The surface this binder covers is mostly helical, with exposed aromatic side chains set among glutamates and a short loop along one edge. It belongs to a hemerythrin-like domain-containing protein from Betaproteobacteria, and the binder is an antibody Fv. All structures and outcomes here are computed predictions, not assay measurements.

Target sequence: MAVRVHWDNNYDTGVEVVDARHRQIVAHCNALADCIDHPEGGAAGDRQFDETLAVLMALARESFSIKEVLLAEGGSHEVDDLRFEGEEFDFLASEIMTTENFERIELQSFLALWWRGHLVGAANKFRSLGRQRSVVSDRQ

Starting binder: VH: EVKLVESGGGLVKPGGSLKLSCTASGITKKRVLSSWVRQIPEKRLEWVASIDRDDSTYYPDSVKGRFTISRDNVRNILYLQMSSLRSEDTALYYCARGILLRYWGQGTLVTVSS VL: DIVMTQAAFSNPVTLGTSASISCRSTKSLLYSGRMNYFYWYLQKPGQSPQLLIYQLVLRASGVPDRFSSSGSGTDFTLRISRVEAEDVGVYYCAQQRFATSTFGGGTKLEIK

Computed backbone of the complex, before any changes:
């Protein structure tokens, strides 16, 4: 039915502020799943889903901003890939928020799967940054 | 219920021009990613144009410079202006709506022939 | 450019048995560890295409759970368990990223 994201150690970036935001995003993907599995009727149910979605989008925007700054300041070789992912999510979010052709379960499942995949990729980028910075530090 | 209806297809000579229309009804959002996809009879589907909610337009190399997608958000009409038509542009032209291409019209036939 | 390749016909199947439809891309669709850009569509006889699968694995609403999809980078498979007569048609794979799309040539599913 709805897709739930269970936190996995593979999602850990090792950067507390990033991981905290990612956990909030996962919690909101699961809150959307709760709206699907235990729906409130009528306008109250519609408002609950829409409010949860709006918070998720704000958390996402903040998360990309934080990650981009940290990867750029750290000299990561993968900052451009993160920027591209951020642009992609902004495109998707804009179209998702303005389209009526998604069923709510389809939208929830789309976001949950998108973030699950992103979390793995982000963890890899920050682990790679740690290795990159260790090599540079050793040479100094 | 979202419903899309294409019109404007017909017979045209090579080098000619034609403007297709797609009217959307049953919608509550006017600015949605919208696309034109064509199908050569009994052959593959080929995407030919998209316009996103910010009015950015996208085309494959096969039609770039010859086709222009546009829309009228007041009347809920999506357009495809085709020029410099070639025989290989002969196809059934569908409009489709949304990033999932969930809603499709029934198509309008364009035949490019001498 | 990405090319999506499908065989034009599946092997004919008996109703109630399983069918598989393959799709291959010329470039990996694994972007930063994600396969979010792969889709399946079904075009039944005389109809417009309809969405079956989005983001490689997610069924569109109303699509039965006997449809499943999987893939790796460049090789993708749609599986239909317990094929029914209503499943007859042409199955198209597609890659869609941002506002652009690339479709496969389509595979016709035939019933014995």
């Amino acid at each position: 039915m709805a897709v739930r994201v269970h936190w996995d150690n593979n999602y850990d970036t090792g950067v507390e502020v990033v991981d905290a935001r990612h956990r909030q995003i996962v919690a909101h993907c699961n809150a959307l799943a709760d709206c699907i599995d235990h729906p409130e009727g009528g306008a109250a149910g519609d408002r609950q889903f829409d409010e949860t979605l709006a918070v998720l989008m704000a958390l996402a925007r903040e998360s990309f901003s934080i990650k981009e700054v940290l990867l750029a300041e750290g000299g990561s070789h993968e900052v451009d890939d993160l920027r591209f992912e951020g642009e992609e999510f902004d495109f998707l979010a804009s179209e998702i928020m303005t389209t009526e052709n998604f069923e709510r379960i389809e939208l929830q499942s789309f976001l949950a799967l998108w973030w699950r995949g992103h979390l793995v990729g982000a963890a890899n980028k920050f682990r790679s940054l740690g290795r990159q910075r260790s090599v540079v530090s050793d040479r100094q | 219920e979202v419903k899309l209806v294409e019109s404007g297809g017909g017979l045209v000579k090579p080098g000619g021009s034609l403007k297709l229309s797609c009217t959307a009804s049953g919608i509550t959002k006017k600015r949605v990613l919208s696309s034109w996809v064509r199908q050569i009879p009994e052959k593959r589907l080929e995407w030919v144009a998209s316009i996103d909610r910010d009015d950015s337009t996208y085309y494959p190399d096969s039609v770039k410079g010859r086709f222009t997608i546009s829309r009228d958000n007041v009347r809920n009409i999506l357009y495809l202006q085709m020029s410099s038509l070639r025989s290989e542009d002969t196809a059934l032209y569908y409009c489709a709506r949304g990033i999932l291409l969930r809603y499709w019209g029934q198509g309008t036939l364009v035949t490019v022939s001498s | 450019d990405i090319v999506m390749t499908q065989a034009a016909f599946s092997n004919p199947v008996t109703l109630g048995t399983s069918a598989s439809i393959s799709c291959r891309s010329t470039k990996s669709l694994l972007y930063s560890g994600r396969m979010n850009y792969f889709y399946w569509y079904l075009q039944k006889p005389g109809q417009s295409p309809q969405l079956l699968i989005y983001q490689l694995v997610l069924r569109a609403s109303g699509v039965p759970d006997r449809f499943s999809s999987s893939g790796s980078g460049t090789d993708f498979t749609l599986r239909i368990s317990r094929v029914e007569a209503e499943d007859v048609g042409v199955y198209y794979c597609a890659q869609q990223r941002f506002a652009t799309s690339t479709f496969g040539g389509g595979t016709k599913l035939e019933i014995k």

Numbering runs sequentially along each chain. Binder residues are marked heavy or light, and unmarked residues belong to the target. Each step modifies the incumbent, the best design so far.

## Step 1: heavy 29 and 56, light 37

Is predicted binding preserved, improved or reduced following heavy K29S, heavy S56N and light Y37N? Preserved, and the incumbent stays.

In CDR-H1, heavy K29 rests against T98 and T99, whereas serine hydrogen-bonds to the T98 backbone. Heavy 56 makes no lasting contact either way. Light N37 gives up the tyrosine's hydrogen bond and packing with E88, so that contact seems dispensable here, or is offset.

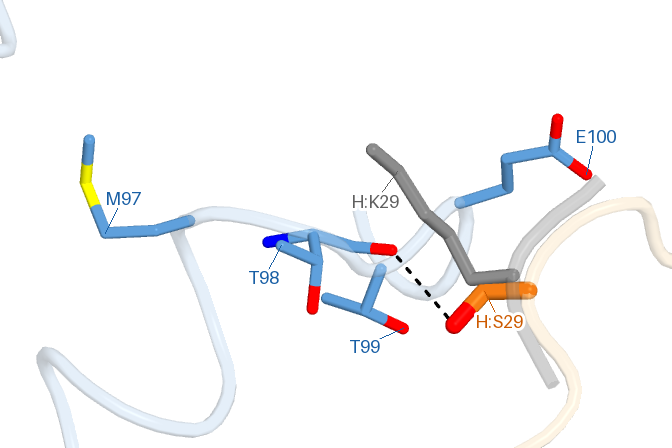
Heavy K29S near target T98 and T99, with the old side chain gray, the new one orange and target residues blue. These views use one predicted model apiece and draw its polar contacts as dashes; some don't hold up in repeat predictions, and the text doesn't count them.

## Step 2: heavy 29 and 99

Does the variant with heavy K29F and heavy I99P lose predicted affinity? Yes, a great deal.

Heavy F29 loses the lysine's hold on T98 and T99, and neighboring heavy T28 loses a hydrogen bond to E100. Heavy P99 still meets E95 and F102, as isoleucine does, but proline restricts the backbone and may distort CDR-H3. Either replacement could be responsible.

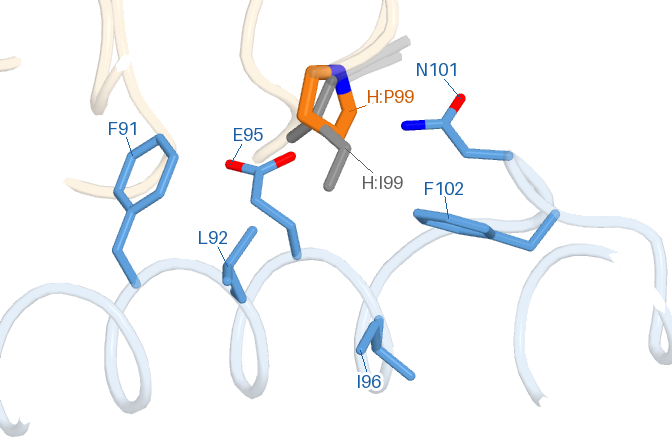
Heavy I99P with target F91, E95 and F102.

## Step 3: heavy 52, light 55

Which way do heavy D52N and light Q55M shift predicted affinity? Neither way appreciably, so neither is kept.

Heavy D52 lies against F91, while asparagine only grazes F91 and E95. In CDR-L2, light M55 cannot make glutamine's hydrogen bond to the F110 backbone, but it still covers F110 and L113, which suit a nonpolar chain. Light R34 also loses its salt bridges to E85 and E88 at no evident net cost.

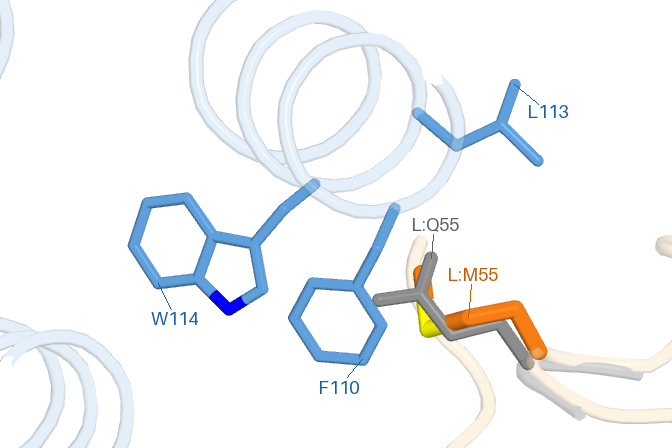
Light Q55M with target F110, L113 and W114.

## Step 4: heavy 33, light 37

What do heavy L33K and light Y37E do to modelled binding? They weaken it severely, leaving no reliable placement for the binder.

Heavy L33 normally presses against F91 and E95, and light Y37 hydrogen-bonds to E88. Lysine would bring a charge to an aromatic ring, and glutamate would face another acid. Both mismatches are plausible causes.

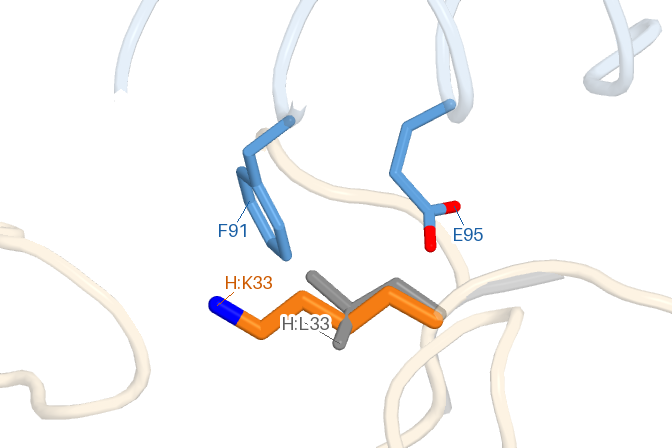
Heavy L33K near target F91 and E95, with the variant laid onto the earlier design's pose.

## Step 5: heavy 98, light 32

What is the predicted verdict on heavy G98K with light S32N? Strongly detrimental, and the binding mode becomes uncertain.

Heavy G98 only brushes N101, but CDR-H3 may need glycine's small size or flexibility. Light S32 hydrogen-bonds to D81, an arrangement the longer asparagine might disturb. No trustworthy new contacts are available to decide between them.

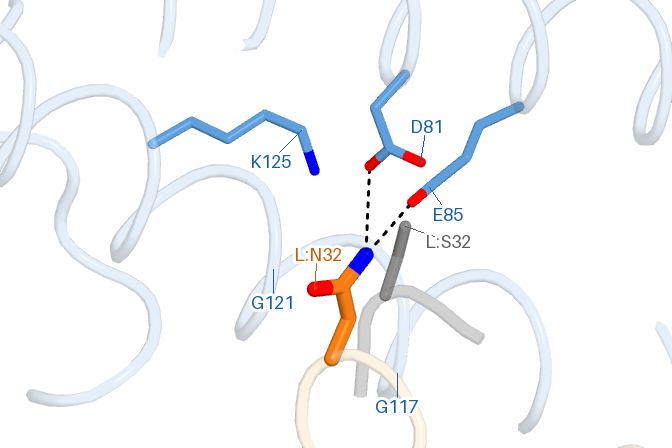
Light S32N with target D81, E85 and K125.

## Step 6: heavy 52 and 53, light 98

Are heavy D52L, heavy R53N and light F98Y neutral for predicted binding? No, they are very harmful, and no convincing complex emerges.

In the incumbent, heavy R53 reaches from CDR-H2 to hydrogen-bond with S94 and T98, a span asparagine probably cannot match. Heavy D52 and light F98 both touch F91. The added hydroxyl at light 98 might also sit poorly near E87 and E88.

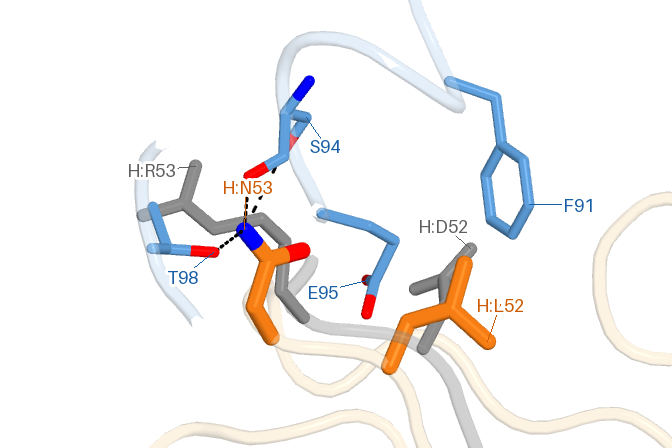
Heavy R53N and D52L with target F91, S94, E95 and T98.

## Step 7: heavy 29, light 98

Do heavy K29S and light F98M preserve, improve or reduce predicted binding? They improve it, and this variant becomes the incumbent.

Heavy S29 again trades packing for a hydrogen bond to the T98 backbone. In CDR-L3, light M98 keeps phenylalanine's contacts with F84, E88 and F91 but leaves E87. A flexible nonpolar chain may fit these rings better. The serine brings no net gain in step 1, which points toward methionine without isolating it.

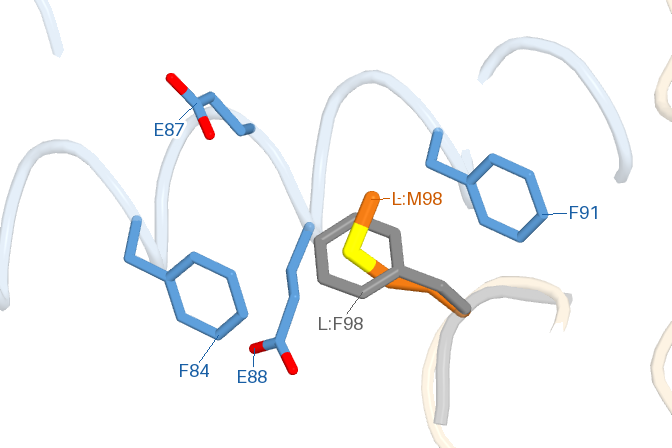
Light F98M with target F84, E87, E88 and F91.

## Step 8: light 31 and 34

Is affinity expected to fall with light Y31T and light R34Y? No, it rises, and both are carried forward.

Light 31 has no stable contact before or after. Light R34 forms a salt bridge with E85, whereas tyrosine lies across G117, V120 and G121 and hydrogen-bonds to N124. The glycines probably leave a flat patch on the helix for the ring. Nearby, light G33 gains a backbone hydrogen bond with H118, and light M35 reaches L113.

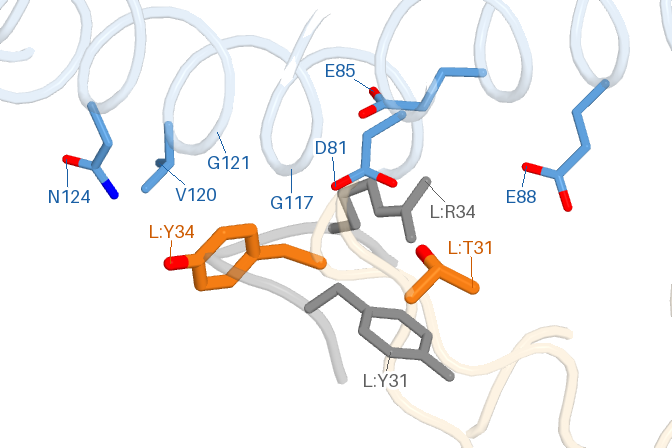
Light R34Y and Y31T with target E85, G117, V120, G121 and N124.

## Step 9: heavy 31, light 31

In which direction do heavy R31D and light T31Y move predicted affinity? Downward, so the incumbent stands.

Heavy R31 hardly meets T98, while aspartate packs against it and adds a hydrogen bond through its backbone. However, heavy S29 loses its own bond to T98, and the restored light Y31 still has no lasting contact. The contacts give no clear explanation, though extra negative charge may suit this acidic surface poorly.

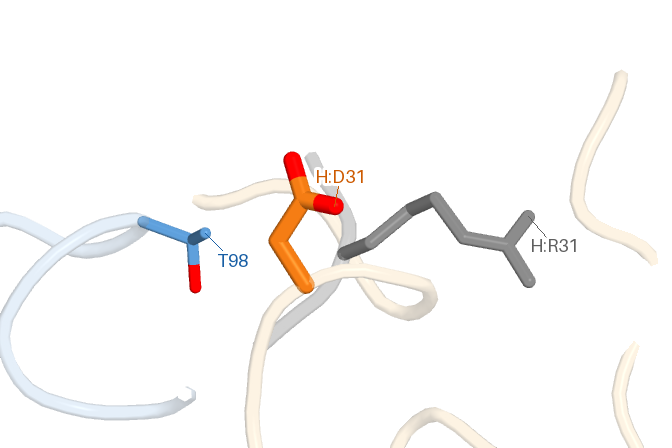
Heavy R31D beside target T98.

## Step 10: heavy 53 and 100

How do heavy R53L and heavy L100S affect predicted binding? They weaken it drastically, and the binder has no dependable pose.

Heavy R53 lies along S94 and T98, and heavy L100 against F102. Leucine lacks arginine's reach and polar tip, while serine offers an aromatic ring little nonpolar surface. The result echoes step 6, although heavy 53 changes in company both times.

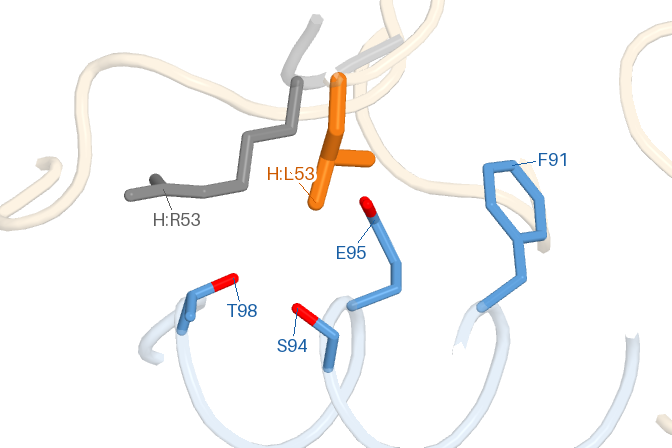
Heavy R53L with target S94, E95 and T98.

## Step 11: heavy 54, light 35 and 55

How does the prediction judge heavy D54N, light M35L and light Q55Y? As highly detrimental.

Heavy 54 stays clear of the target. Light L35 keeps methionine's contacts with F110, L113 and W114, and light Y55 adds L113 to glutamine's contact with F110. Branching and bulk may crowd this shared patch, and light S32 loses its hold on D81 and E85. The cause remains uncertain.

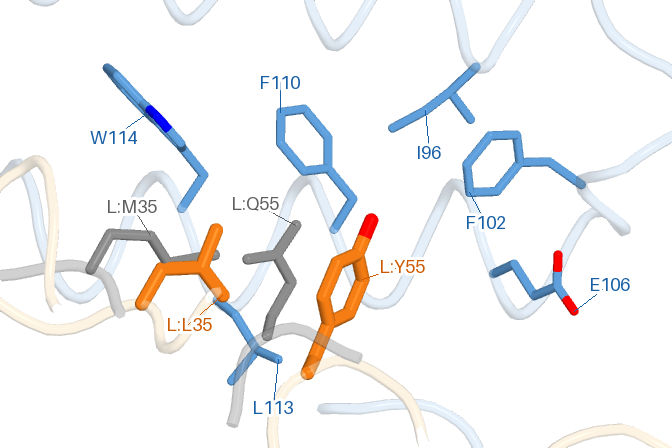
Light M35L and Q55Y with target F110, L113 and W114.

## Step 12: heavy 29 and 102, light 61

Is the combination of heavy S29R, heavy R102K and light S61T neutral for modelled binding? No, it is beneficial, and it becomes the incumbent.

Where serine bonds to the T98 backbone, heavy R29 packs against T98, hydrogen-bonds to the M97 backbone and reaches D50 for a salt bridge. Heavy K102 retains the salt bridge with E106 but drops a bond to the N101 backbone. Light T61 keeps serine's hydrogen bonding to E106 while leaving E103. The arginine's reach is the likeliest source of the gain, though it is not tested alone.

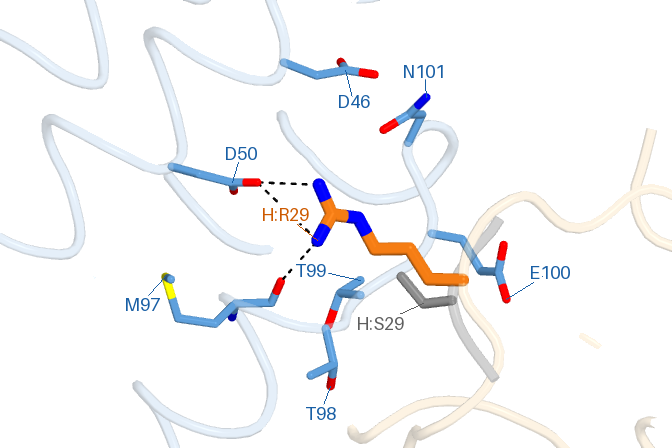
Heavy S29R with target D50, M97 and T98, with the old binder laid onto the new pose.

## Step 13: heavy 97, light 37 and 98

Is computed binding maintained, raised or lowered by heavy R97K, light Y37N and light M98F? Lowered sharply.

Heavy 97 loses only marginal contacts with E100 and E103, and light F98 regains E87, reversing the replacement from step 7. Light Y37 by now hydrogen-bonds to E88 and W114 and packs against F110, while asparagine merely skims E88. That broader role may explain why a replacement tolerated in step 1 accompanies a loss here.

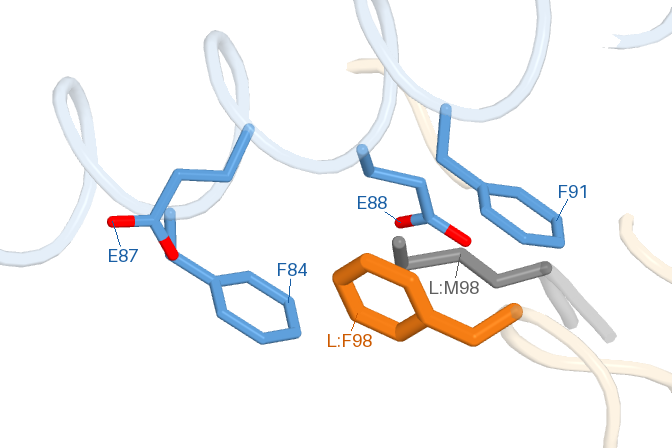
Light M98F with target F84, E87, E88 and F91.

## Step 14: heavy 52 and 98, light 35

Does predicted affinity suffer with heavy D52V, heavy G98Y and light M35F? Yes, heavily.

Heavy V52 still touches F91, and light F35 still meets F110, L113 and W114. Heavy Y98 goes from glycine's faint contact with E103 to packing against T99 and F102. Meanwhile, heavy V2, T28 and L100 lose contacts with F102, E100 and L107, respectively, so the added bulk may displace its surroundings.

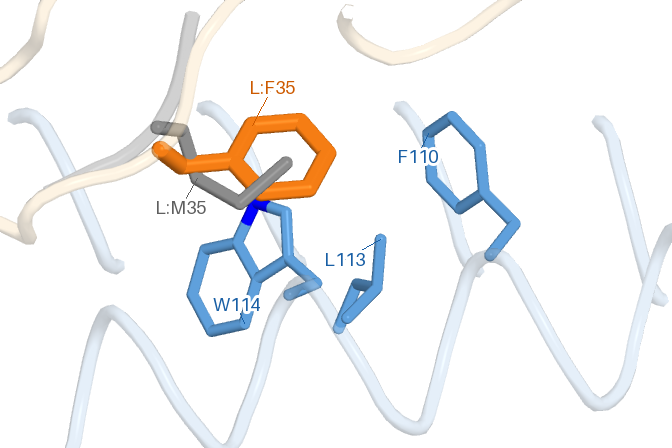
Light M35F with target F110, L113 and W114.

## Step 15: heavy 27 and 28

Which way is affinity expected to go with heavy I27K and heavy T28I? Down.

Heavy I27 packs against E100, but lysine scarcely reaches it despite the complementary charge. Heavy I28 touches N101 and loses the backbone hydrogen bond that heavy T28 makes to E100. Heavy R31 also releases T98, suggesting that CDR-H1 sits less snugly on the target loop.

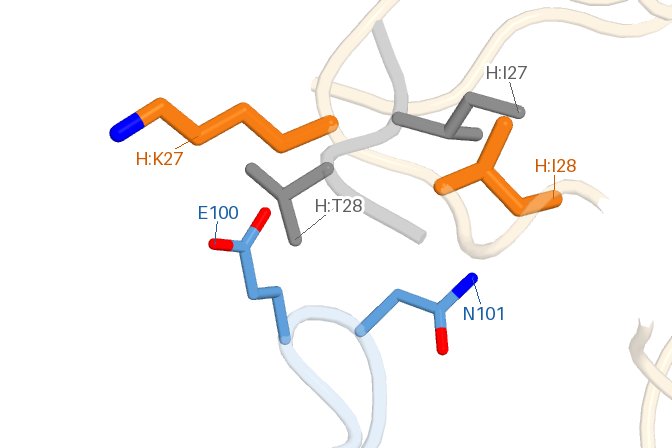
Heavy T28I and I27K with target E100 and N101, with the old binder laid onto the new pose.

## Step 16: heavy 32, light 32

What do heavy V32T and light S32N do to predicted binding? They weaken it greatly.

Heavy T32 exchanges valine's packing against T98 for hydrogen bonds to E95 and T99, while heavy I27 and T28 lose their contacts with E100. Light N32 keeps serine's bond to E85 but leaves D81. Its presence in step 5 as well makes it suspect, though never isolated.

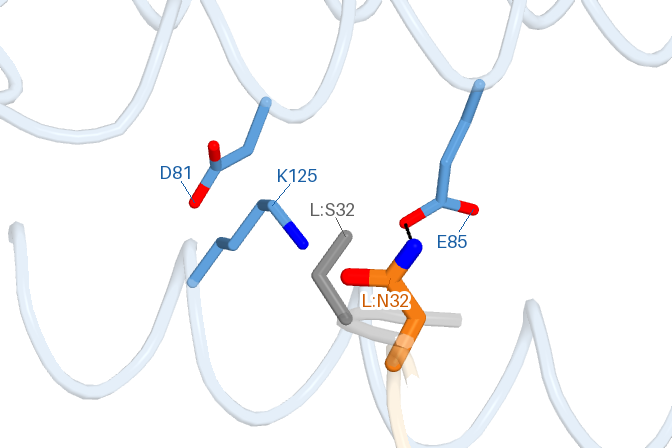
Light S32N with target D81, E85 and K125.

## Step 17: heavy 31 and 103, light 33

What is the computed verdict on heavy R31H, heavy Y103E and light G33K? Strongly detrimental.

Heavy H31 loses the backbone hydrogen bond to T98. Heavy E103 touches N101, abandoning the tyrosine's packing against F102 and E103, perhaps through charge repulsion. Light K33 only grazes E88 and G117 and lacks glycine's backbone bond with H118, which may require a close approach.

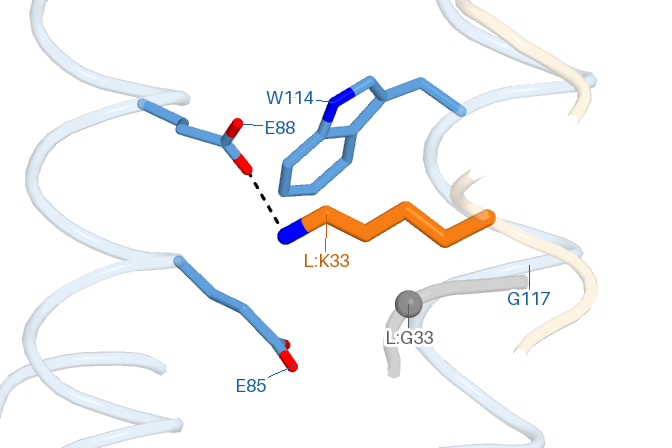
Light G33K with target E88, W114 and G117, with the old binder laid onto the new pose.

## What this target wants

The best design comes from step 12, with a confidently modelled interface and far better predicted binding than the start. It carries heavy K29R and R102K, plus light Y31T, R34Y, S61T and F98M.

Final binder: VH: EVKLVESGGGLVKPGGSLKLSCTASGITRKRVLSSWVRQIPEKRLEWVASIDRDDSTYYPDSVKGRFTISRDNVRNILYLQMSSLRSEDTALYYCARGILLKYWGQGTLVTVSS VL: DIVMTQAAFSNPVTLGTSASISCRSTKSLLTSGYMNYFYWYLQKPGQSPQLLIYQLVLRATGVPDRFSSSGSGTDFTLRISRVEAEDVGVYYCAQQRMATSTFGGGTKLEIK

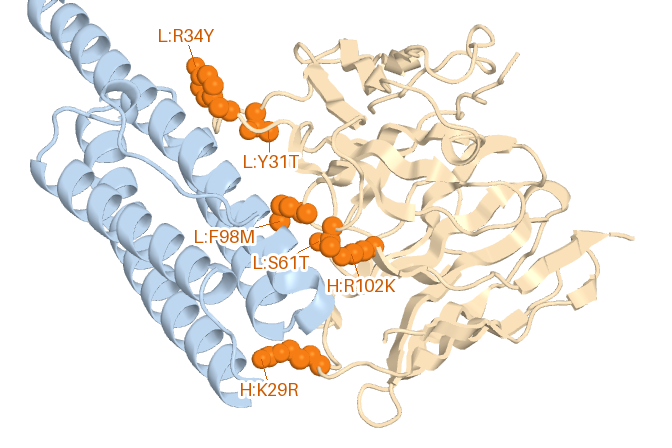
The whole final complex, with the target pale blue, the binder pale orange and side chains that differ from the start as orange spheres.

Because replacements come in groups, single-position preferences are inferences. The predictions favor nonpolar cover for the exposed aromatics: heavy L33, I99 and L100 over F91, L107 and F110, and flexible methionines at light 35 and 98 against W114 and F84, respectively. Tyrosines suit light 34, on the patch around G117 and G121, and light 37, between E88 and W114.

They also favor positive side chains that reach target acids, with heavy R29 at D50, heavy K102 at E106 and light R97 at E88. Heavy R53 supplies a long chain along S94 and T98. Small hydroxyl residues fit light 32, by E85, and light 61, by E106, while heavy I27 and T28 hold E100.

The predictions disfavor new acids near this acidic face, a shorter side chain at heavy 53, proline at heavy 99, and branching or rings at light 35. They also discourage enlarging light S32 or replacing the glycines at heavy 98 and light 33, since added bulk there accompanies the loss of existing contacts.